# Reshaping a helical minibinder against a HicB antitoxin

The site on this type II toxin-antitoxin HicB family antitoxin from Limosilactobacillus posed a problem of mixed chemistry. Hydrophobic side chains lay among acidic and neutral polar groups, so a binder had to cover greasy surface while accommodating neighbours that prefer water or a hydrogen-bond partner.

Target sequence: MNKVTYPAVFTKTRKGIRVDFPDLPDAFAEGDDKQLAISNAKLSLAMVIIDQQTHFEEVPTPSCRSLVEAKYPVGTVCEITVDLDQY

The starting design, a 90-residue minibinder, met the site with two helices: DGSRRLERRLLLAMRLSLRRYQRIADKIQQQEERAAESDDDESEEERARKRRQARFQRRQIGYHLRRMMGRAARILRRERRRERRRRRRR

In silico complex, binder last:
């Protein structure tokens, strides 16, 4: 079991939805709707974690969801979980 | 020495990560091929959305691959500079 979970901020844009991970600035995604944005966010999260593992770096501890909600009141916060074994 | 060991560990880790990226790319292509082979009850709008999603995902693979390789190259250059400076101080 090699699952990681991070809070993500979903923001509406003219073209759809943008997803950002406050703990992992290099992980971001876009999608035409929420379902696609979540799928792309999982991919981006996994790839950033793989990159950090490749360079023997510590992966940041995930922020608490409520803390992220307080910091980003305009966006909607969802937790994104990926299973690194599938990648 | 320690510099050669770091290089070997990094190159091995990069080879393993490249295989993971290739598996991801293959899955995206398979999903796209399955969508193209389904019956024609899908709208052109839905097919276009799937193509845009696949294009985004492929761009993300390329972006992160380039970042991973660039970071590795910078680490190796920094270690080679440190090694050259140590030799000159002798």
């Amino acid at each position: 079991m090699n699952k990681v979970t991070y809070p993500a901020v979903f923001t509406k844009t003219r073209k759809g939805i943008r997803v950002d991970f406050p703990d992992l600035p290099d992980a971001f995604a876009e999608g035409d709707d929420k379902q696609l944005a979540i799928s792309n966010a999982k991919l981006s999260l996994a790839m950033v974690i793989i990159d950090q593992q490749t360079h023997f770096e510590e992966v940041p501890t995930p922020s608490c969801r409520s803390l992220v909600e307080a910091k980003y009141p305009v966006g909607t916060v969802c937790e994104i979980t990926v299973d690194l074994d599938q990648y | 020495d320690g510099s050669r060991r770091l290089e070997r560990r990094l190159l091995l880790a990069m080879r393993l990560s490249l295989r993971r990226y290739q598996r991801i790319a293959d899955k995206i292509q398979q999903q796209e091929e399955r969508a193209a082979e389904s019956d024609d009850d899908e709208s052109e709008e839905e097919r276009a959305r799937k193509r845009r999603q696949a294009r985004f995902q492929r761009r993300q693979i390329g972006y992160h691959l380039r970042r991973m390789m660039g970071r590795a190259a910078r680490i190796l250059r920094r270690e080679r500079r440190r090694e050259r400076r140590r030799r000159r101080r002798r």

All structures and outcomes here were computed, and none was tested by experiment. Each trial made replacements in the incumbent, the best design up to that point, and was compared with it.

## Trial 1: Leu10Trp

Leu10Trp, in the binder's first helix, came out behind in the prediction. Leucine had only grazed the target's Thr54, His55 and Phe56, whereas tryptophan packed against the last two. However, binder Tyr21 lost target Ile50, and binder Ala72 lost its backbone hydrogen bond to His55. The large ring may have gained its contacts by unsettling the fit elsewhere.

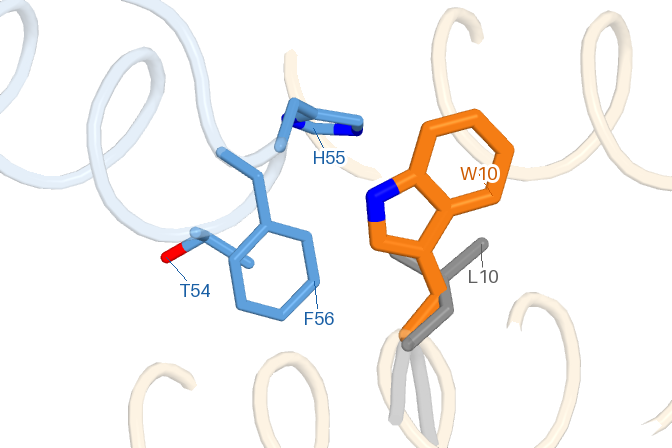
Leu10Trp beside target Thr54, His55 and Phe56, with the old side chain gray, the new one orange and target residues blue. Dashes in these pictures mark polar contacts in a single prediction; some don't hold up in repeat predictions, and the text doesn't count them.

## Trial 2: Arg71Ile

With Arg71Ile, in the second helix, the design fell behind. Arginine had formed salt bridges with the target's Asp51 and Glu57 and rested against His55. Isoleucine touched His55 and Glu57 but could not pair with a carboxylate, which probably outweighed the hydrogen bonds gained elsewhere.

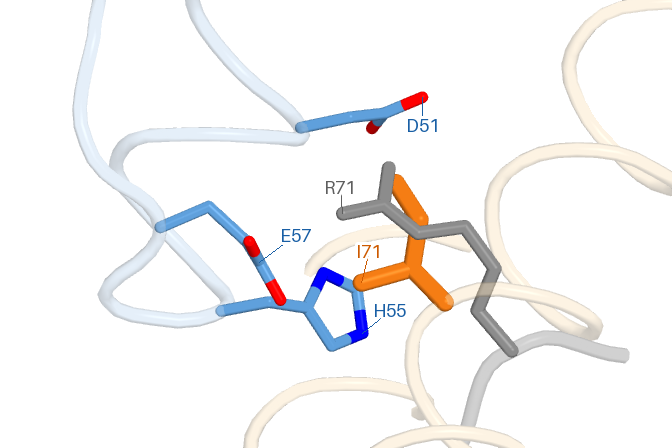
Arg71Ile with target Asp51, His55 and Glu57.

## Trial 3: Arg9Phe + Phe56Tyr

Arg9Phe + Phe56Tyr finished about level and was not kept. In the first helix, phenylalanine lay against the target's Phe56, as arginine had. In the second, tyrosine preserved the packing on target Ala29, Glu30 and Asn40 and added a hydrogen bond to the Glu30 backbone. The separate effects could not be distinguished.

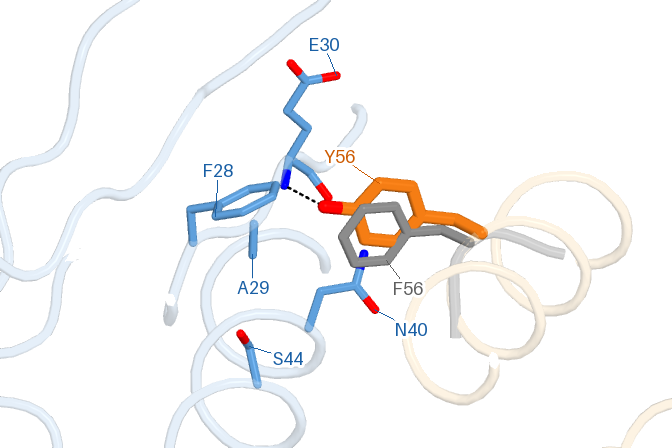
Phe56Tyr with target Phe28, Ala29, Glu30, Asn40 and Ser44.

## Trial 4: Gln53Leu

The prediction put Gln53Leu behind the incumbent. Both side chains reached from the second helix to the target's Leu36, so the greasier one found no new partner. Meanwhile, distant contacts with target Ile50, Thr54 and His55 disappeared, for no evident local reason.

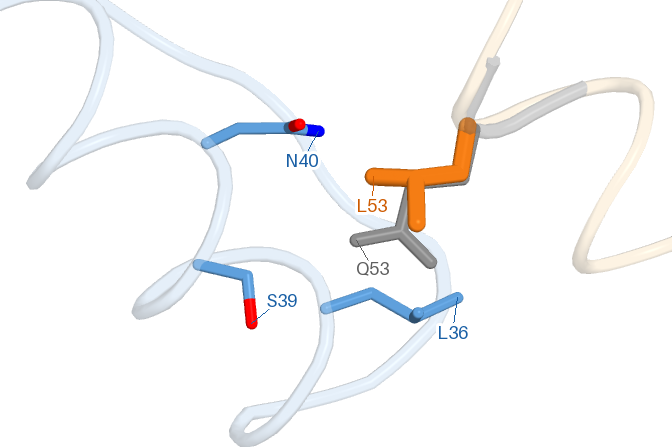
Gln53Leu with target Leu36, Ser39 and Asn40.

## Trial 5: Arg52Phe

Arg52Phe made little difference and was set aside. This second-helix arginine had formed a salt bridge with the target's Asp32, while phenylalanine only brushed Glu30 and Asp32. The ion pair seemed dispensable, perhaps because water competed for it.

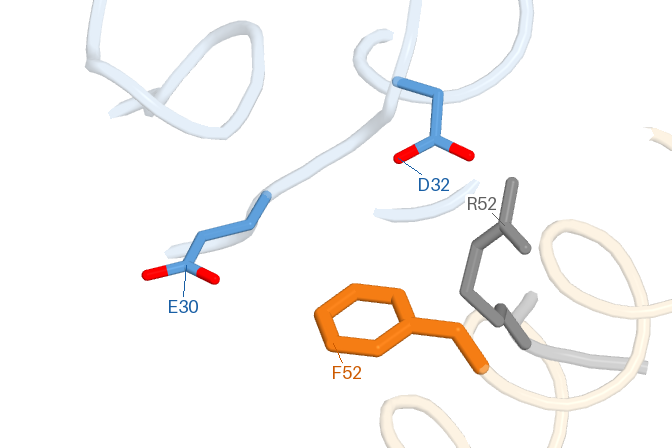
Arg52Phe with target Glu30 and Asp32.

## Trial 6: Arg71Tyr

Arg71Tyr came out far behind. The complex could not be modelled with confidence, leaving no new contacts to interpret. A rigid, neutral ring was presumably a poor substitute for the flexible cation that had spanned target Asp51 and Glu57.

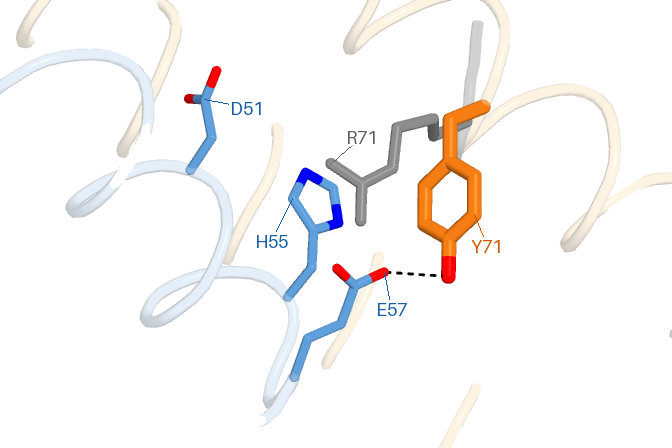
Arg71Tyr with target Asp51, His55 and Glu57.

## Trial 7: Ala72Tyr

Ala72Tyr left the design behind the incumbent. This second-helix alanine had hydrogen-bonded to the target's His55 through its backbone, and tyrosine both bonded to and packed on that histidine. Yet the first helix lost contacts with target Ile50, Thr54 and Phe56, suggesting that the added bulk shifted the binder.

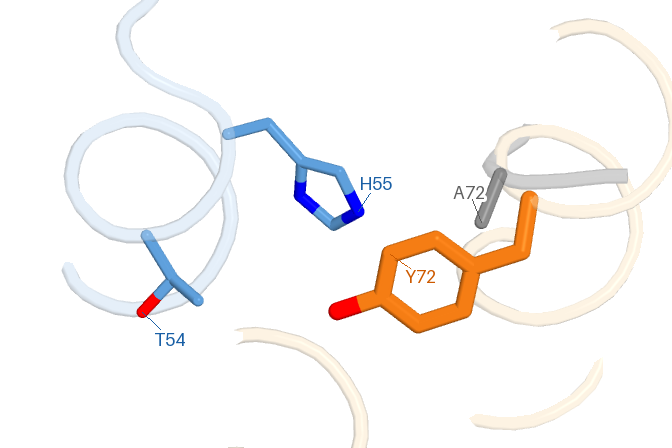
Ala72Tyr with target Thr54 and His55.

## Trial 8: Lys27Arg + Phe56Tyr

Lys27Arg + Phe56Tyr came out ahead and became the incumbent. In the first helix, lysine had scarcely reached the target's Gln86, but arginine hydrogen-bonded to its backbone. Tyrosine again kept the ring's packing and bonded to the backbone of target Glu30. Neither replacement was tried alone, so the credit belonged to the pair.

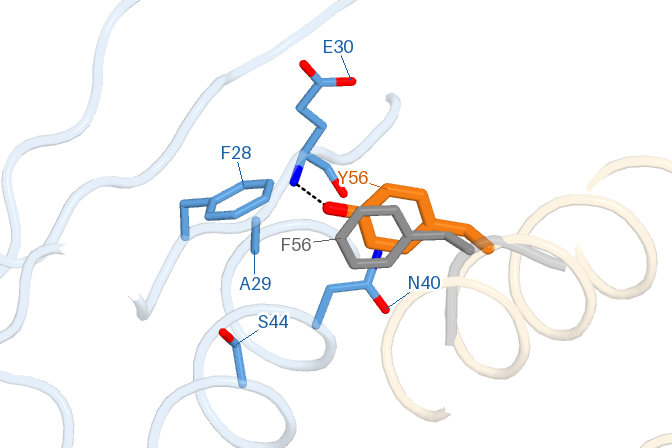
Phe56Tyr with target Phe28, Ala29, Glu30, Asn40 and Ser44.

## Trial 9: Arg71Gln

Arg71Gln ended up behind the new incumbent. Glutamine stayed against the target's His55 but lost the salt bridges to Asp51 and Glu57. Polarity without arginine's charge and reach was apparently insufficient.

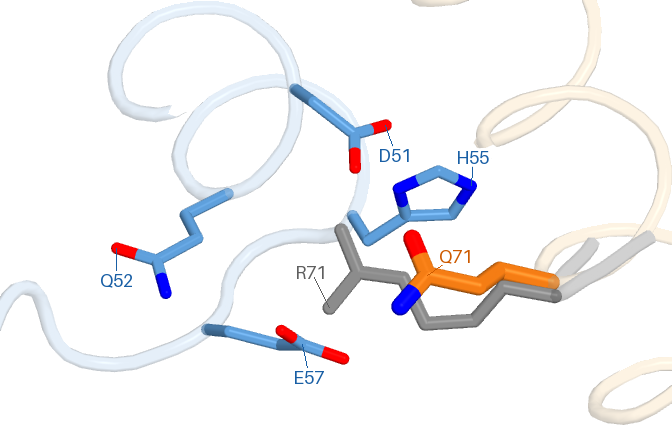
Arg71Gln with target Asp51, Gln52, His55 and Glu57.

## Trial 10: Arg20His

Arg20His put the design behind in the prediction. From the first helix, arginine had packed on the target's Ile50 and hydrogen-bonded to the backbone at Leu84 and Tyr87. Histidine kept only the packing, probably because it was too short to reach those backbone groups.

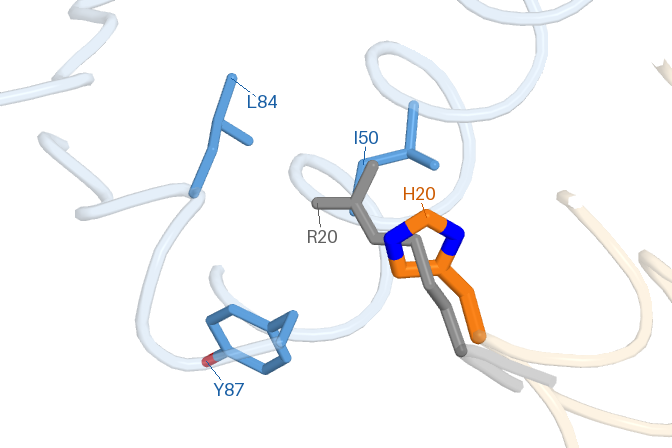
Arg20His with target Ile50, Leu84 and Tyr87.

## Trial 11: Gln53Phe + Arg71His

Together, Gln53Phe + Arg71His fell far behind. Phenylalanine packed on the target's Leu36, Ser39 and Asn40 but gave up the hydrogen bond that glutamine made to Asn40 in the incumbent. Histidine hydrogen-bonded to target Asp51 and Glu57 in place of the salt bridges, and the first helix lost hydrogen bonds too. The result fitted earlier losses at both positions, though it could not be assigned to either.

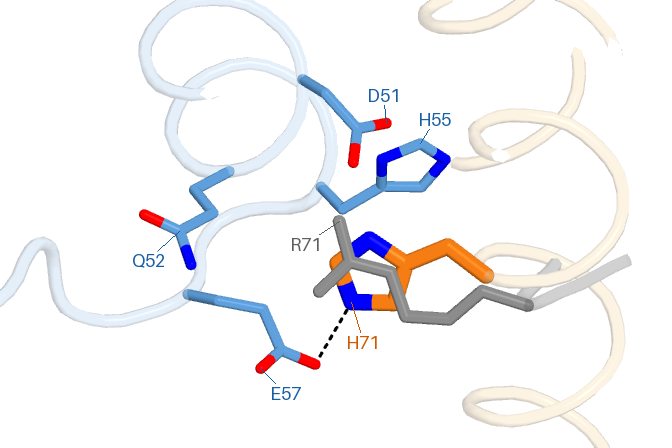
Arg71His with target Asp51, Gln52, His55 and Glu57.

## Trial 12: Tyr63Met

The prediction hardly moved with Tyr63Met, and tyrosine stayed. Either side chain lay against the target's Phe28, so this second-helix contact appeared not to require an aromatic ring.

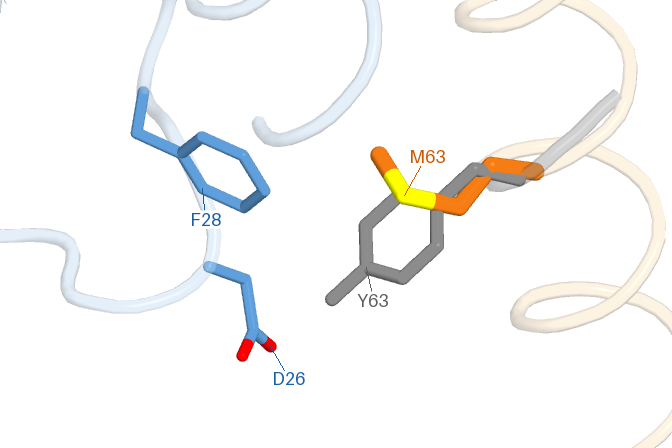
Tyr63Met with target Asp26 and Phe28.

## Trial 13: Gln60Asn

Gln60Asn, in the second helix, was roughly even with the incumbent and was not adopted. Glutamine had hydrogen-bonded to the backbone of target Phe28, while the shorter asparagine bonded to Ser44 and touched Met47. One polar arrangement seemed as good as the other.

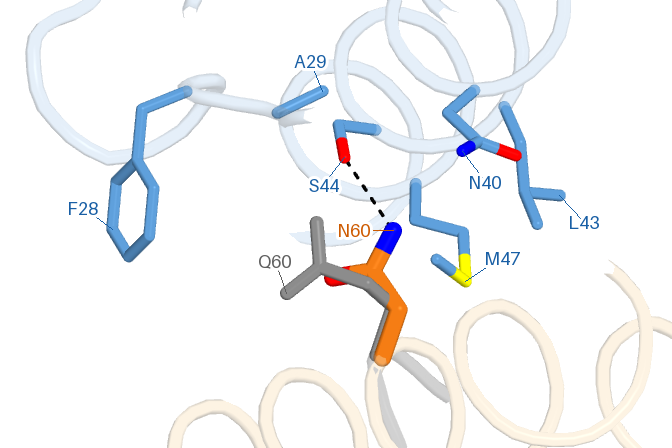
Gln60Asn with target Phe28, Ala29, Asn40, Leu43, Ser44 and Met47.

## Trial 14: Gln60Leu

Gln60Leu moved ahead and was carried forward. Leucine gave up the bond to the target's Phe28 backbone and settled against Asn40, Leu43 and Ser44, while binder Leu10 gained contact with target Phe56. Since exchanging amides had changed little, nonpolar packing along the target helix was probably worth more here than either hydrogen bond.

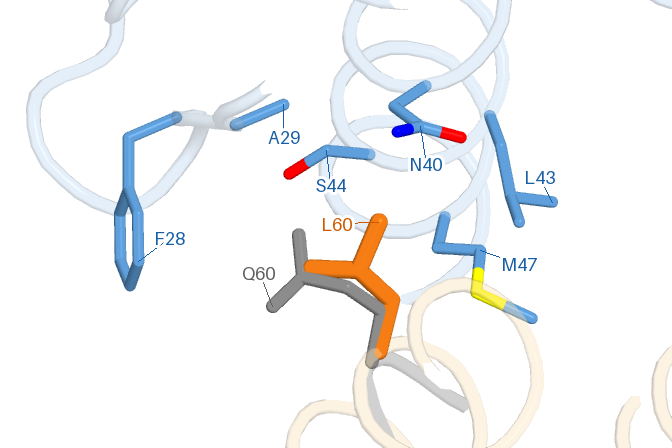
Gln60Leu with target Phe28, Ala29, Asn40, Leu43, Ser44 and Met47.

## Trial 15: Ala72Phe

Ala72Phe came out behind. The backbone hydrogen bond to the target's His55 vanished, and the ring made only glancing contact there. As with tyrosine, the first helix lost packing around target Ile50, Thr54 and Phe56, again suggesting that a large side chain disturbed the fit.

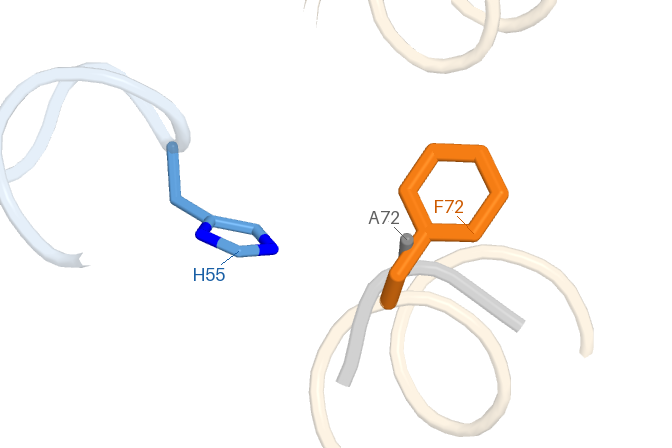
Ala72Phe with target His55.

## Trial 16: Tyr21Phe

Tyr21Phe, in the first helix, finished ahead and was kept. Phenylalanine retained the packing on the target's Met47 and Ile50 but lost tyrosine's hydrogen bond to the Met47 backbone, and binder Ser17 gained packing on target Thr54. In these greasy surroundings, the hydroxyl's bond may not have repaid the cost of removing it from water.

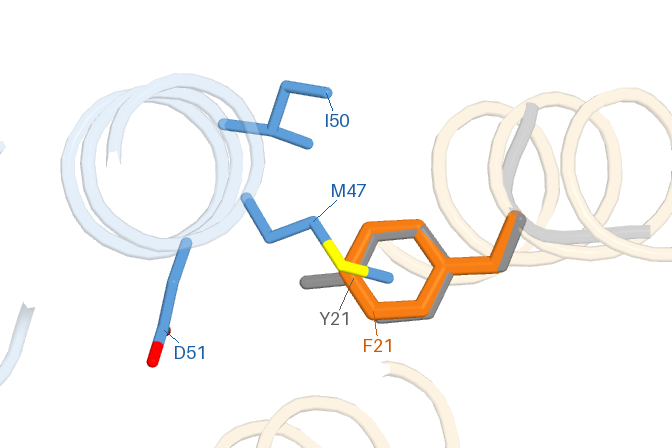
Tyr21Phe with target Met47, Ile50 and Asp51.

## The final design and what the target wanted

The best design overall combined Tyr21Phe + Lys27Arg + Phe56Tyr + Gln60Leu. It came out far ahead of the start, with a confidently predicted interface.

Final sequence: DGSRRLERRLLLAMRLSLRRFQRIADRIQQQEERAAESDDDESEEERARKRRQARYQRRLIGYHLRRMMGRAARILRRERRRERRRRRRR

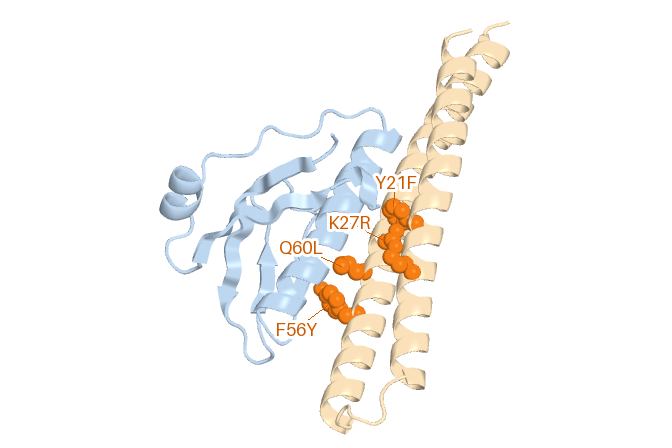
The final complex, with the target pale blue, the binder pale orange and side chains that differ from the start as orange spheres.

The predictions favored nonpolar side chains against the target helix bearing Leu43, Met47 and Ile50, supplied by binder Phe21 and Leu60. Around that core they favored long, charged hydrogen-bond donors: binder Arg71 for target Asp51 and Glu57, and binder Arg20 for the backbone at target Leu84 and Tyr87. Binder Arg27 and Tyr56 also bonded to target backbone, but were supported only as a pair. Binder positions 52 and 63 tolerated the substitutes tried.

The predictions disfavored giving up Arg71 or Arg20, making binder Gln53 hydrophobic, and placing large rings at binder positions 10 and 72, near the target's His55. Small Ala72 and modest Leu10 suited that end of the site better, probably because they left contacts elsewhere undisturbed.